How does a binder hold a surface where hydrophobic side chains, exposed backbone and charges of both signs lie side by side? That was the problem posed by this site on the galactitol-specific phosphotransferase enzyme IIB component from Eubacteriaceae, and our binder was a nanobody. Every structure and change in binding that I describe was predicted by computation, and none was measured.

The target sequence: MKTVLVACGAAVATSTVVAKKIEKIASENGVELKTVQAKASEVAQKAAEIKPDIIVCTCQLEGDVDIPVMNGRSFLTGINLQKTTGELLEILRG

The starting nanobody: DVQLVESGGGLVQPGGSLRLSCAASGFTSSLYSMGWFRQAPGKEREFIGAISWDGGITYYAISERGRFTISRDNSKNTLYLQMNSLRPEDTAVYYCAASRGPAALRRAESEYDYWGQGTLVTVSS

Computed backbone of the complex, before any changes:
Amino acid sequence: MKTVLVACGAAVATSTVVAKKIEKIASENGVELKTVQAKASEVAQKAAEIKPDIIVCTCQLEGDVDIPVMNGRSFLTGINLQKTTGELLEILRG
Amino acid sequence: DVQLVESGGGLVQPGGSLRLSCAASGFTSSLYSMGWFRQAPGKEREFIGAISWDGGITYYAISERGRFTISRDNSKNTLYLQMNSLRPEDTAVYYCAASRGPAALRRAESEYDYWGQGTLVTVSS
Repeated sequence: MKTVLVACGAAVATSTVVAKKIEKIASENGVELKTVQAKASEVAQKAAEIKPDIIVCTCQLEGDVDIPVMNGRSFLTGINLQKTTGELLEILRG
Repeated sequence: DVQLVESGGGLVQPGGSLRLSCAASGFTSSLYSMGWFRQAPGKEREFIGAISWDGGITYYAISERGRFTISRDNSKNTLYLQMNSLRPEDTAVYYCAASRGPAALRRAESEYDYWGQGTLVTVSS
């Protein structure tokens, strides 16, 4: 079971769209995962608590994290989605 | 061959500003993340921050928040570090780095495949 922390600015709807897209990608590729959503301001605290495998964000992050941070804007825009998907899966499997 | 070349270093007084550049060449794709590191005398190299391939996401070490800004201009294949309110402890060799692998933004220098030669910044009164 892999855990993805999805972080966006104040807009909860944006993080939900990204999280659902990631869950769909994982299902289509046989990766068992769950998503946890957080505000950008809470990311460092939340990452320390749940120790996710990766953070996917569409906004600037504050705080020091030891977890890889991926740009999640492709999951919203569709631009370079195939490349971003490949990078996500590489990190989740590796 | 991939090459990264830093420039813009020099002597600056405390409280001053400096803009570093990193010219990138030899990449076969624009889909790579870039970062800035620095190494003060007698210390290990430390992470400053990183920027996604499209410039849409930046990630900074918290100690540098508010003073430093990373940007990139993909039309010139150039990464920038704008440093403001400089202090003597900012004296270091500044390195730019780029990742060949996943475009994730990483603090660990071992996750970066390409490195520049460094440019010296000295902050002294």

Residues are numbered sequentially along each chain, without an antibody numbering scheme. Each variant was made from, and compared with, the best design so far, which I call the working design.

## Variant 1: I57N and R107H

We began with I57N in CDR2 and R107H in CDR3, and predicted affinity decreased. The binder's Ile57 had rested against target Cys57, Thr58, Cys59 and Asn71, while its Arg107 had formed a salt bridge with target Asp64. The variant could not be placed reliably, and either replacement might have been responsible. The start remained the working design.

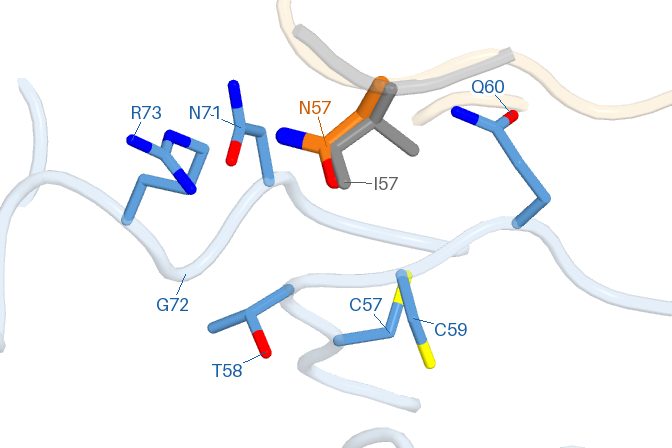
I57N is laid onto the earlier design's pose near target Cys57, Cys59 and Asn71, with the old side chain gray, the new one orange and target residues blue. In every panel, a dashed line is a polar contact in that particular model; only those that persist from model to model count as bonds in the text.

## Variant 2: L105G

With L105G in CDR3, the binder was predicted to be looser. Its Leu105 had met target Val69 through both packing and a backbone hydrogen bond. No dependable structure emerged, but glycine removes the side chain and frees the backbone, which may have unsettled that pairing.

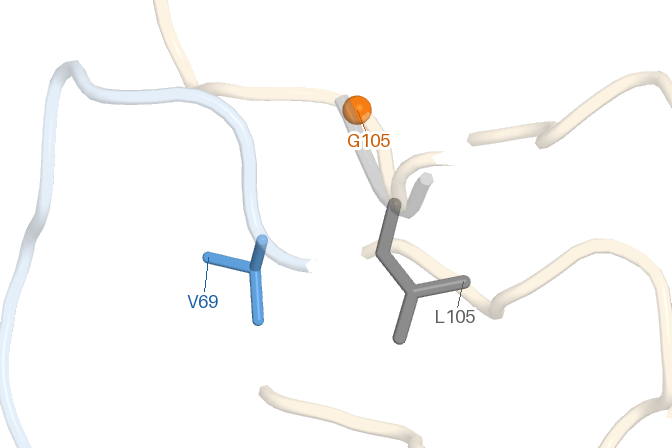
L105G is shown beside target Val69.

## Variant 3: I57S

Upon I57S, the modelled complex formed less readily. This time the binder's Ile57 was replaced alone. The new geometry was uncertain, but I would infer that a small polar side chain covered the patch around target Cys57 and Cys59 less well than isoleucine.

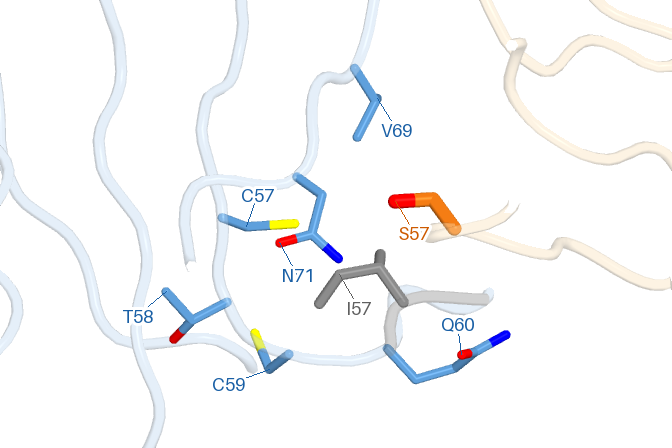
I57S is shown with target Cys57, Thr58, Cys59 and Asn71.

## Variant 4: L105Y

Relative to the working design, L105Y weakened the predicted association. Tyrosine offered more surface than leucine had presented to target Val69, yet it gave no trustworthy pose. Since glycine had also lost ground, this position probably depended on a particular size and shape.

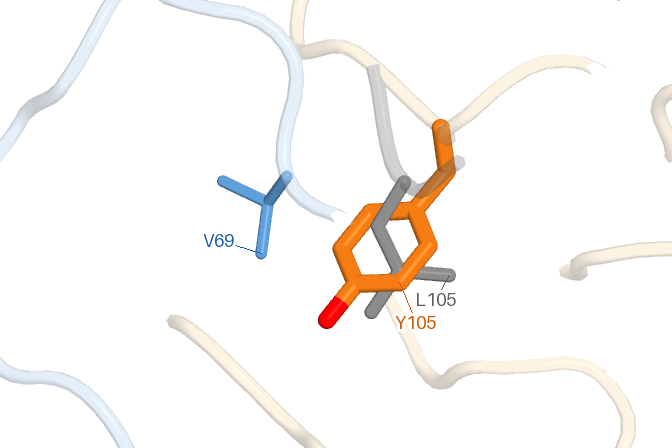
L105Y is shown next to target Val69.

## Variant 5: R107Y

With R107Y on the binder, computed affinity fell. Tyrosine lacks the positive charge that arginine had paired with target Asp64, so losing the salt bridge was a plausible cause, although the variant's contacts were unresolved. We still had the starting sequence as our working design.

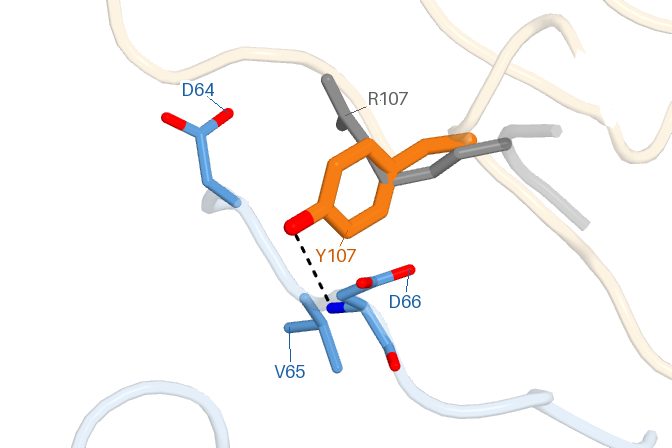
R107Y is shown with target Asp64, Val65 and Asp66.

## Variant 6: G56E and G101S

With G56E in CDR2 and G101S in CDR3, the binder was predicted to be tighter. Its Gly56 had only grazed target Gln60 and Arg73, whereas Glu56 made a backbone hydrogen bond to Gln60 and lay against Arg73, an agreeable neighbour for an acid. Binder Ser101 brushed target Glu87, where glycine had made no lasting contact. Neither replacement was tested alone, so the credit could not be divided, and both entered the working design.

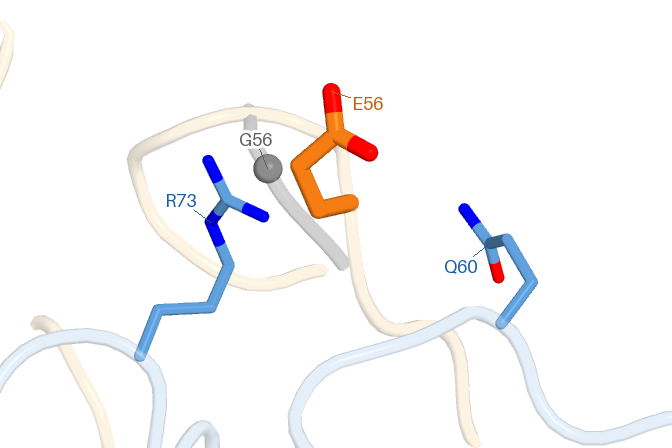
G56E is shown with target Gln60 and Arg73.

## Variant 7: A104K

Upon A104K in CDR3, the complex was predicted to form less readily. Lysine kept alanine's backbone hydrogen bond to Glu87 in a target helix, and added a salt bridge with Glu90 and packing against Ile91. Elsewhere, binder Thr58 traded a backbone hydrogen bond to target Gln60 for one with Leu61, and binder Arg106 reached target Pro68. These apparent gains did not explain the result, and alanine stayed.

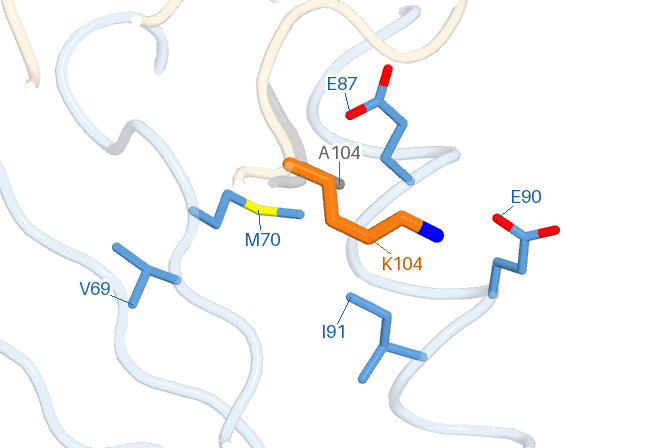
A104K is shown with target Met70, Glu87, Glu90 and Ile91.

## Variant 8: E56H and Y59L

Together, E56H and Y59L in CDR2 greatly weakened the modelled association. The pair removed the acid beside target Arg73 and the tyrosine that had touched target Val65 and Val69 while hydrogen bonding to the Ile67 backbone. Without a credible pose or separate tests, I could not say which loss mattered more.

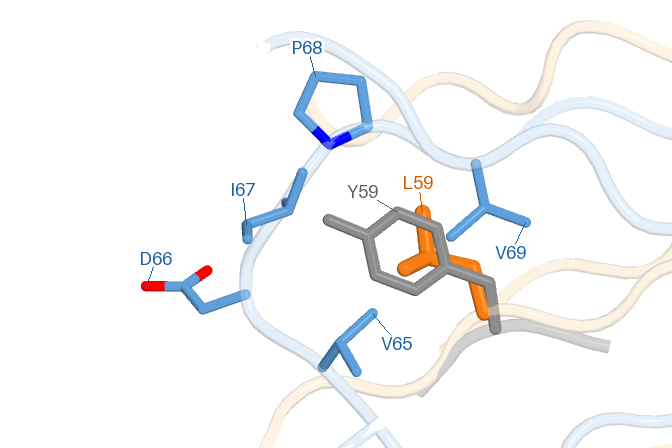
Y59L is laid onto the earlier design's pose near target Val65, Ile67 and Val69.

## Variant 9: A104I

With A104I, predicted affinity increased over the working design. Isoleucine preserved the backbone hydrogen bond to target Glu87 and settled against Met70, Glu87 and Ile91, while the binder's neighbouring Ala103 also gained contact with Met70. Recall that lysine had reached Ile91 too. A branched hydrocarbon probably suited this largely nonpolar patch better than a long charged chain. The replacement was carried forward.

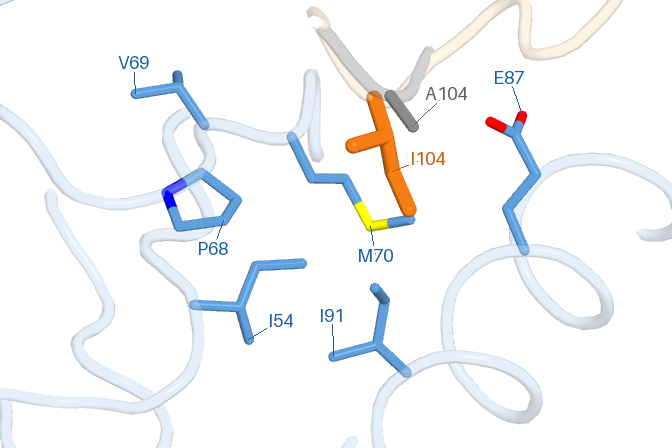
A104I is shown among target Pro68, Met70, Glu87 and Ile91.

## Variant 10: L105F

L105F gave a binder expected to be far looser. In the working design, Leu105 now showed only its backbone hydrogen bond with target Val69. Phenylalanine kept that bond and added packing there, while binder Tyr59 and Tyr60 gained contacts with target Leu61, and binder Ser101 with target Glu87. Nothing in those contacts accounted for so large a drop, and leucine was retained.

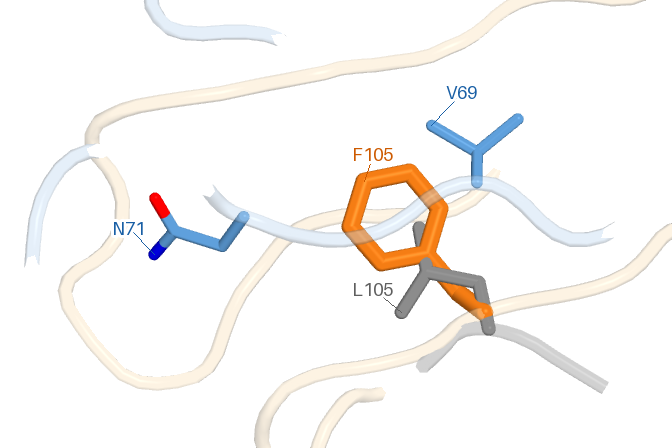
L105F is shown with target Val69 and Asn71.

## Variant 11: L31D

Upon L31D in CDR1, the modelled complex formed more readily. Binder Leu31 had touched target Asn80 and Lys83 at the start, but by now had no steady partner. Aspartate formed a salt bridge with Lys83, plausibly a better use of a position facing a positive charge. Farther away, binder Tyr59 gained packing against target Leu61 and Glu62, and framework Tyr60 paired its backbone with that of Leu61. Asp31 joined the working design.

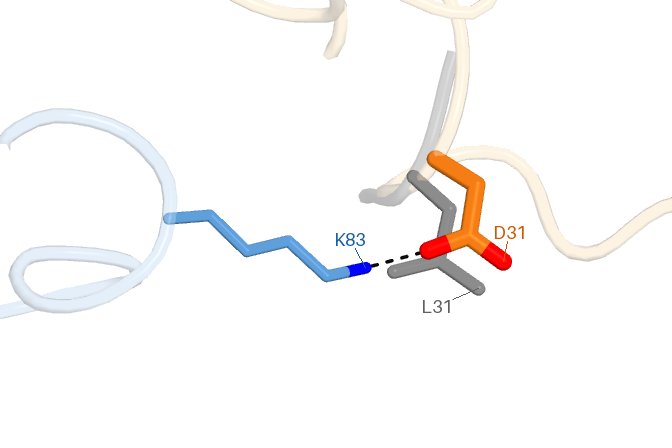
L31D is shown beside target Lys83.

## Variant 12: A103I

Relative to that design, A103I in CDR3 weakened the computed association. Alanine had touched target Met70 and made backbone hydrogen bonds with Asn71 and Glu87. Isoleucine spread onto more of the target, including Lys83 and Thr84, but lost the bond to Glu87. The binder's Asp31 salt bridge and its Pro102 contact with Glu87 also disappeared, suggesting that the added bulk disturbed its surroundings.

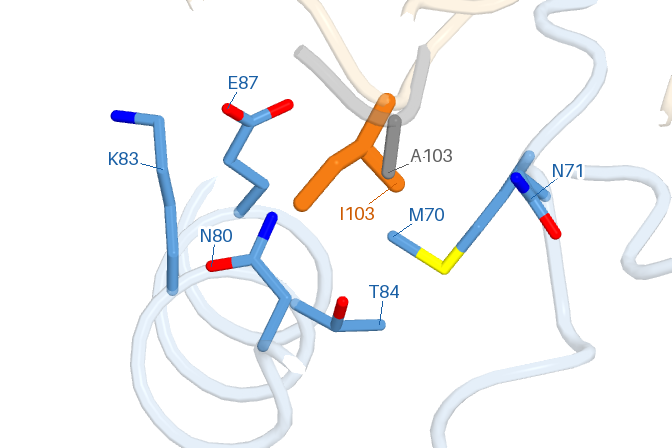
A103I is shown with target Met70, Asn71, Lys83, Thr84 and Glu87.

## Variant 13: A103T

With A103T, predicted affinity roughly matched the working design. Threonine kept both backbone hydrogen bonds, exchanged packing against target Met70 for Thr84 and Glu87, and added a hydrogen bond to Glu87. Being polar and smaller than isoleucine, it seemed to fit without offering a net gain, so alanine remained.

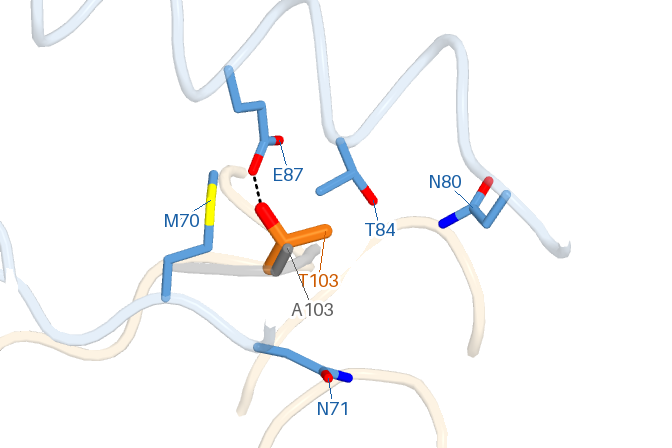
A103T is shown with target Met70, Asn71, Thr84 and Glu87.

## Variant 14: W53Q

W53Q in CDR2 left the binder looser in the prediction. Tryptophan had leaned on Ile79 and Asn80 in a target loop, while glutamine instead hydrogen bonded to target Asn71. That polar contact apparently did not repay the loss of a broad aromatic face.

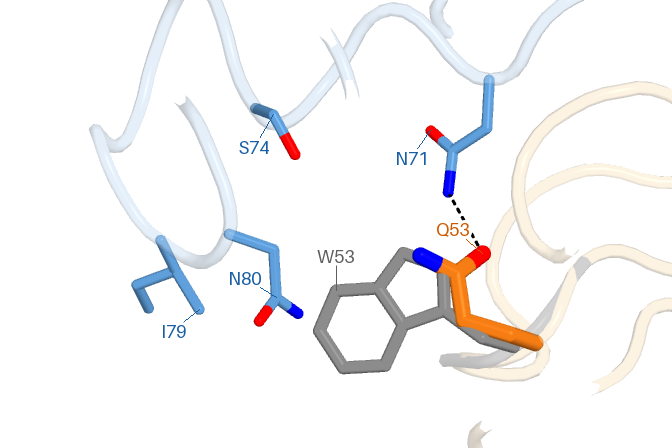
W53Q is shown with target Asn71, Ile79 and Asn80.

## Variant 15: P102E

Upon P102E in CDR3, the complex was expected to form much less readily. Proline had sat against target Lys83 and Glu87. Glutamate still touched Lys83 and made hydrogen bonds to Asn80 and, through its backbone, Glu87. However, binder Asp31 lost its salt bridge, and binder Trp53 lost target Ile79. Proline's rigidity may have organized this region, or the new acid may have interfered with the pairing at Lys83.

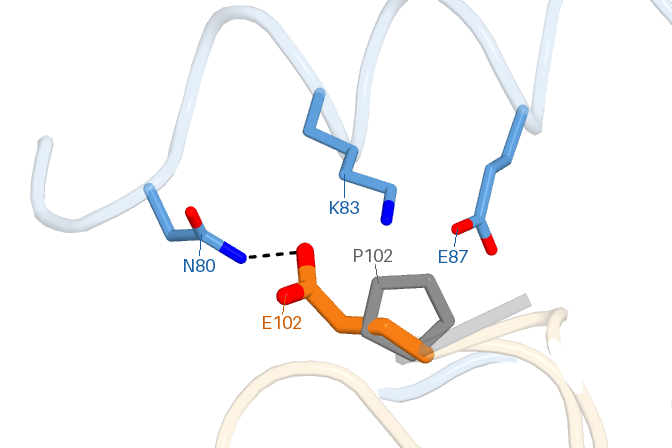
P102E is shown with target Asn80, Lys83 and Glu87.

## Variant 16: S52L and I104N

Against the working design, S52L in CDR2 and I104N in CDR3 sharply weakened the predicted association. Binder Ser52 had hydrogen bonded to target Asn71, and binder Ile104 had covered target Pro68, Met70, Glu87 and Ile91. The pair put hydrocarbon at a polar contact and an amide at a largely nonpolar one. Either mismatch could have hurt, and there was no reliable structure to consult.

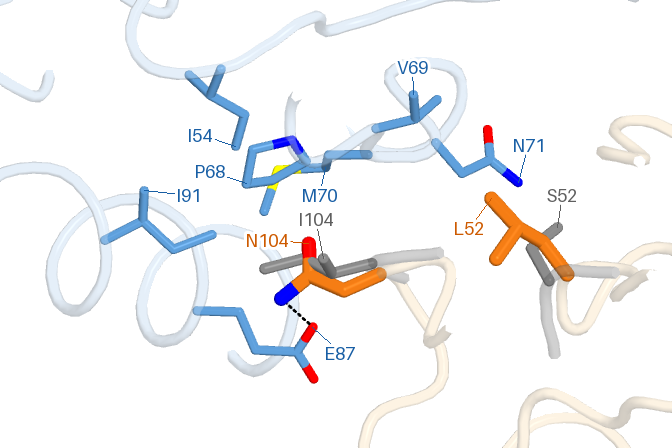
I104N and S52L are shown with target Pro68, Met70, Asn71, Glu87 and Ile91.

## Variant 17: Y59F

With Y59F, computed affinity stayed about level. Tyrosine had contacted target Leu61, Glu62, Gly63 and Val69 and hydrogen bonded to the backbones of Gly63 and Val65. Phenylalanine lost those bonds and lay against Gly63, Val65 and Val69. I would infer that the hydroxyl added little overall, perhaps because its bonds merely replaced bonds to water. The working design kept tyrosine.

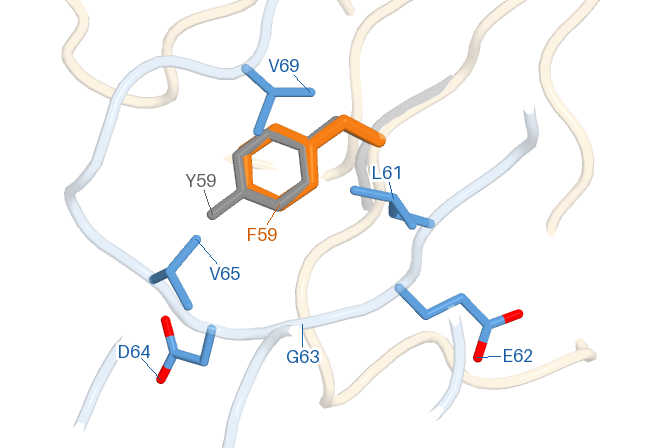
Y59F is shown with target Leu61, Glu62, Gly63, Val65 and Val69.

## What the predictions favored

The best design carried L31D, G56E, G101S and A104I. Its predicted binding ranked far above the start, with moderate confidence in the modelled interface.

Its sequence: DVQLVESGGGLVQPGGSLRLSCAASGFTSSDYSMGWFRQAPGKEREFIGAISWDGEITYYAISERGRFTISRDNSKNTLYLQMNSLRPEDTAVYYCAASRSPAILRRAESEYDYWGQGTLVTVSS

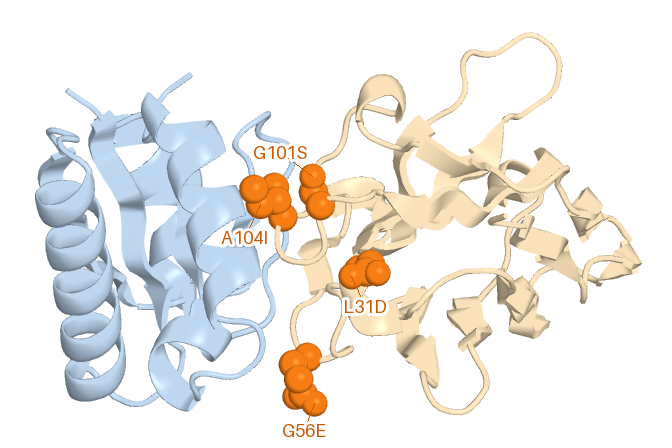
The whole final complex is shown with the target pale blue, the binder pale orange and the side chains that differ from the start as orange spheres.

So what did this target want? In the binder's CDR3, Ala103 and Leu105 paired their backbones with the target strand at Asn71 and Val69. Around that pairing, the predictions favored proline at 102, a small residue at 103, a branched hydrophobe at 104 facing target Met70 and Ile91, and leucine at 105.

In CDR2, they favored tryptophan at 53, isoleucine at 57 and either tyrosine or phenylalanine at 59. Binder Ser52 and Asp54 supplied hydrogen bonds to target Asn71, while binder Thr58 and Tyr60 paired with the backbone of target Leu61. Complementary charges completed the interface, with binder Asp31, Arg107 and framework Arg65 meeting target Lys83, Asp64 and Glu62, respectively. Binder Glu56 and Ser101 were supported only as a pair.

The predictions argued against small polar residues at binder position 57, glutamine at 53, glutamate at 102, isoleucine at 103, lysine at 104, glycine or aromatic rings at 105, and losing the charge at 107. They also cautioned against adding contacts for their own sake, since several variants touched more of the target and were still predicted to bind less well.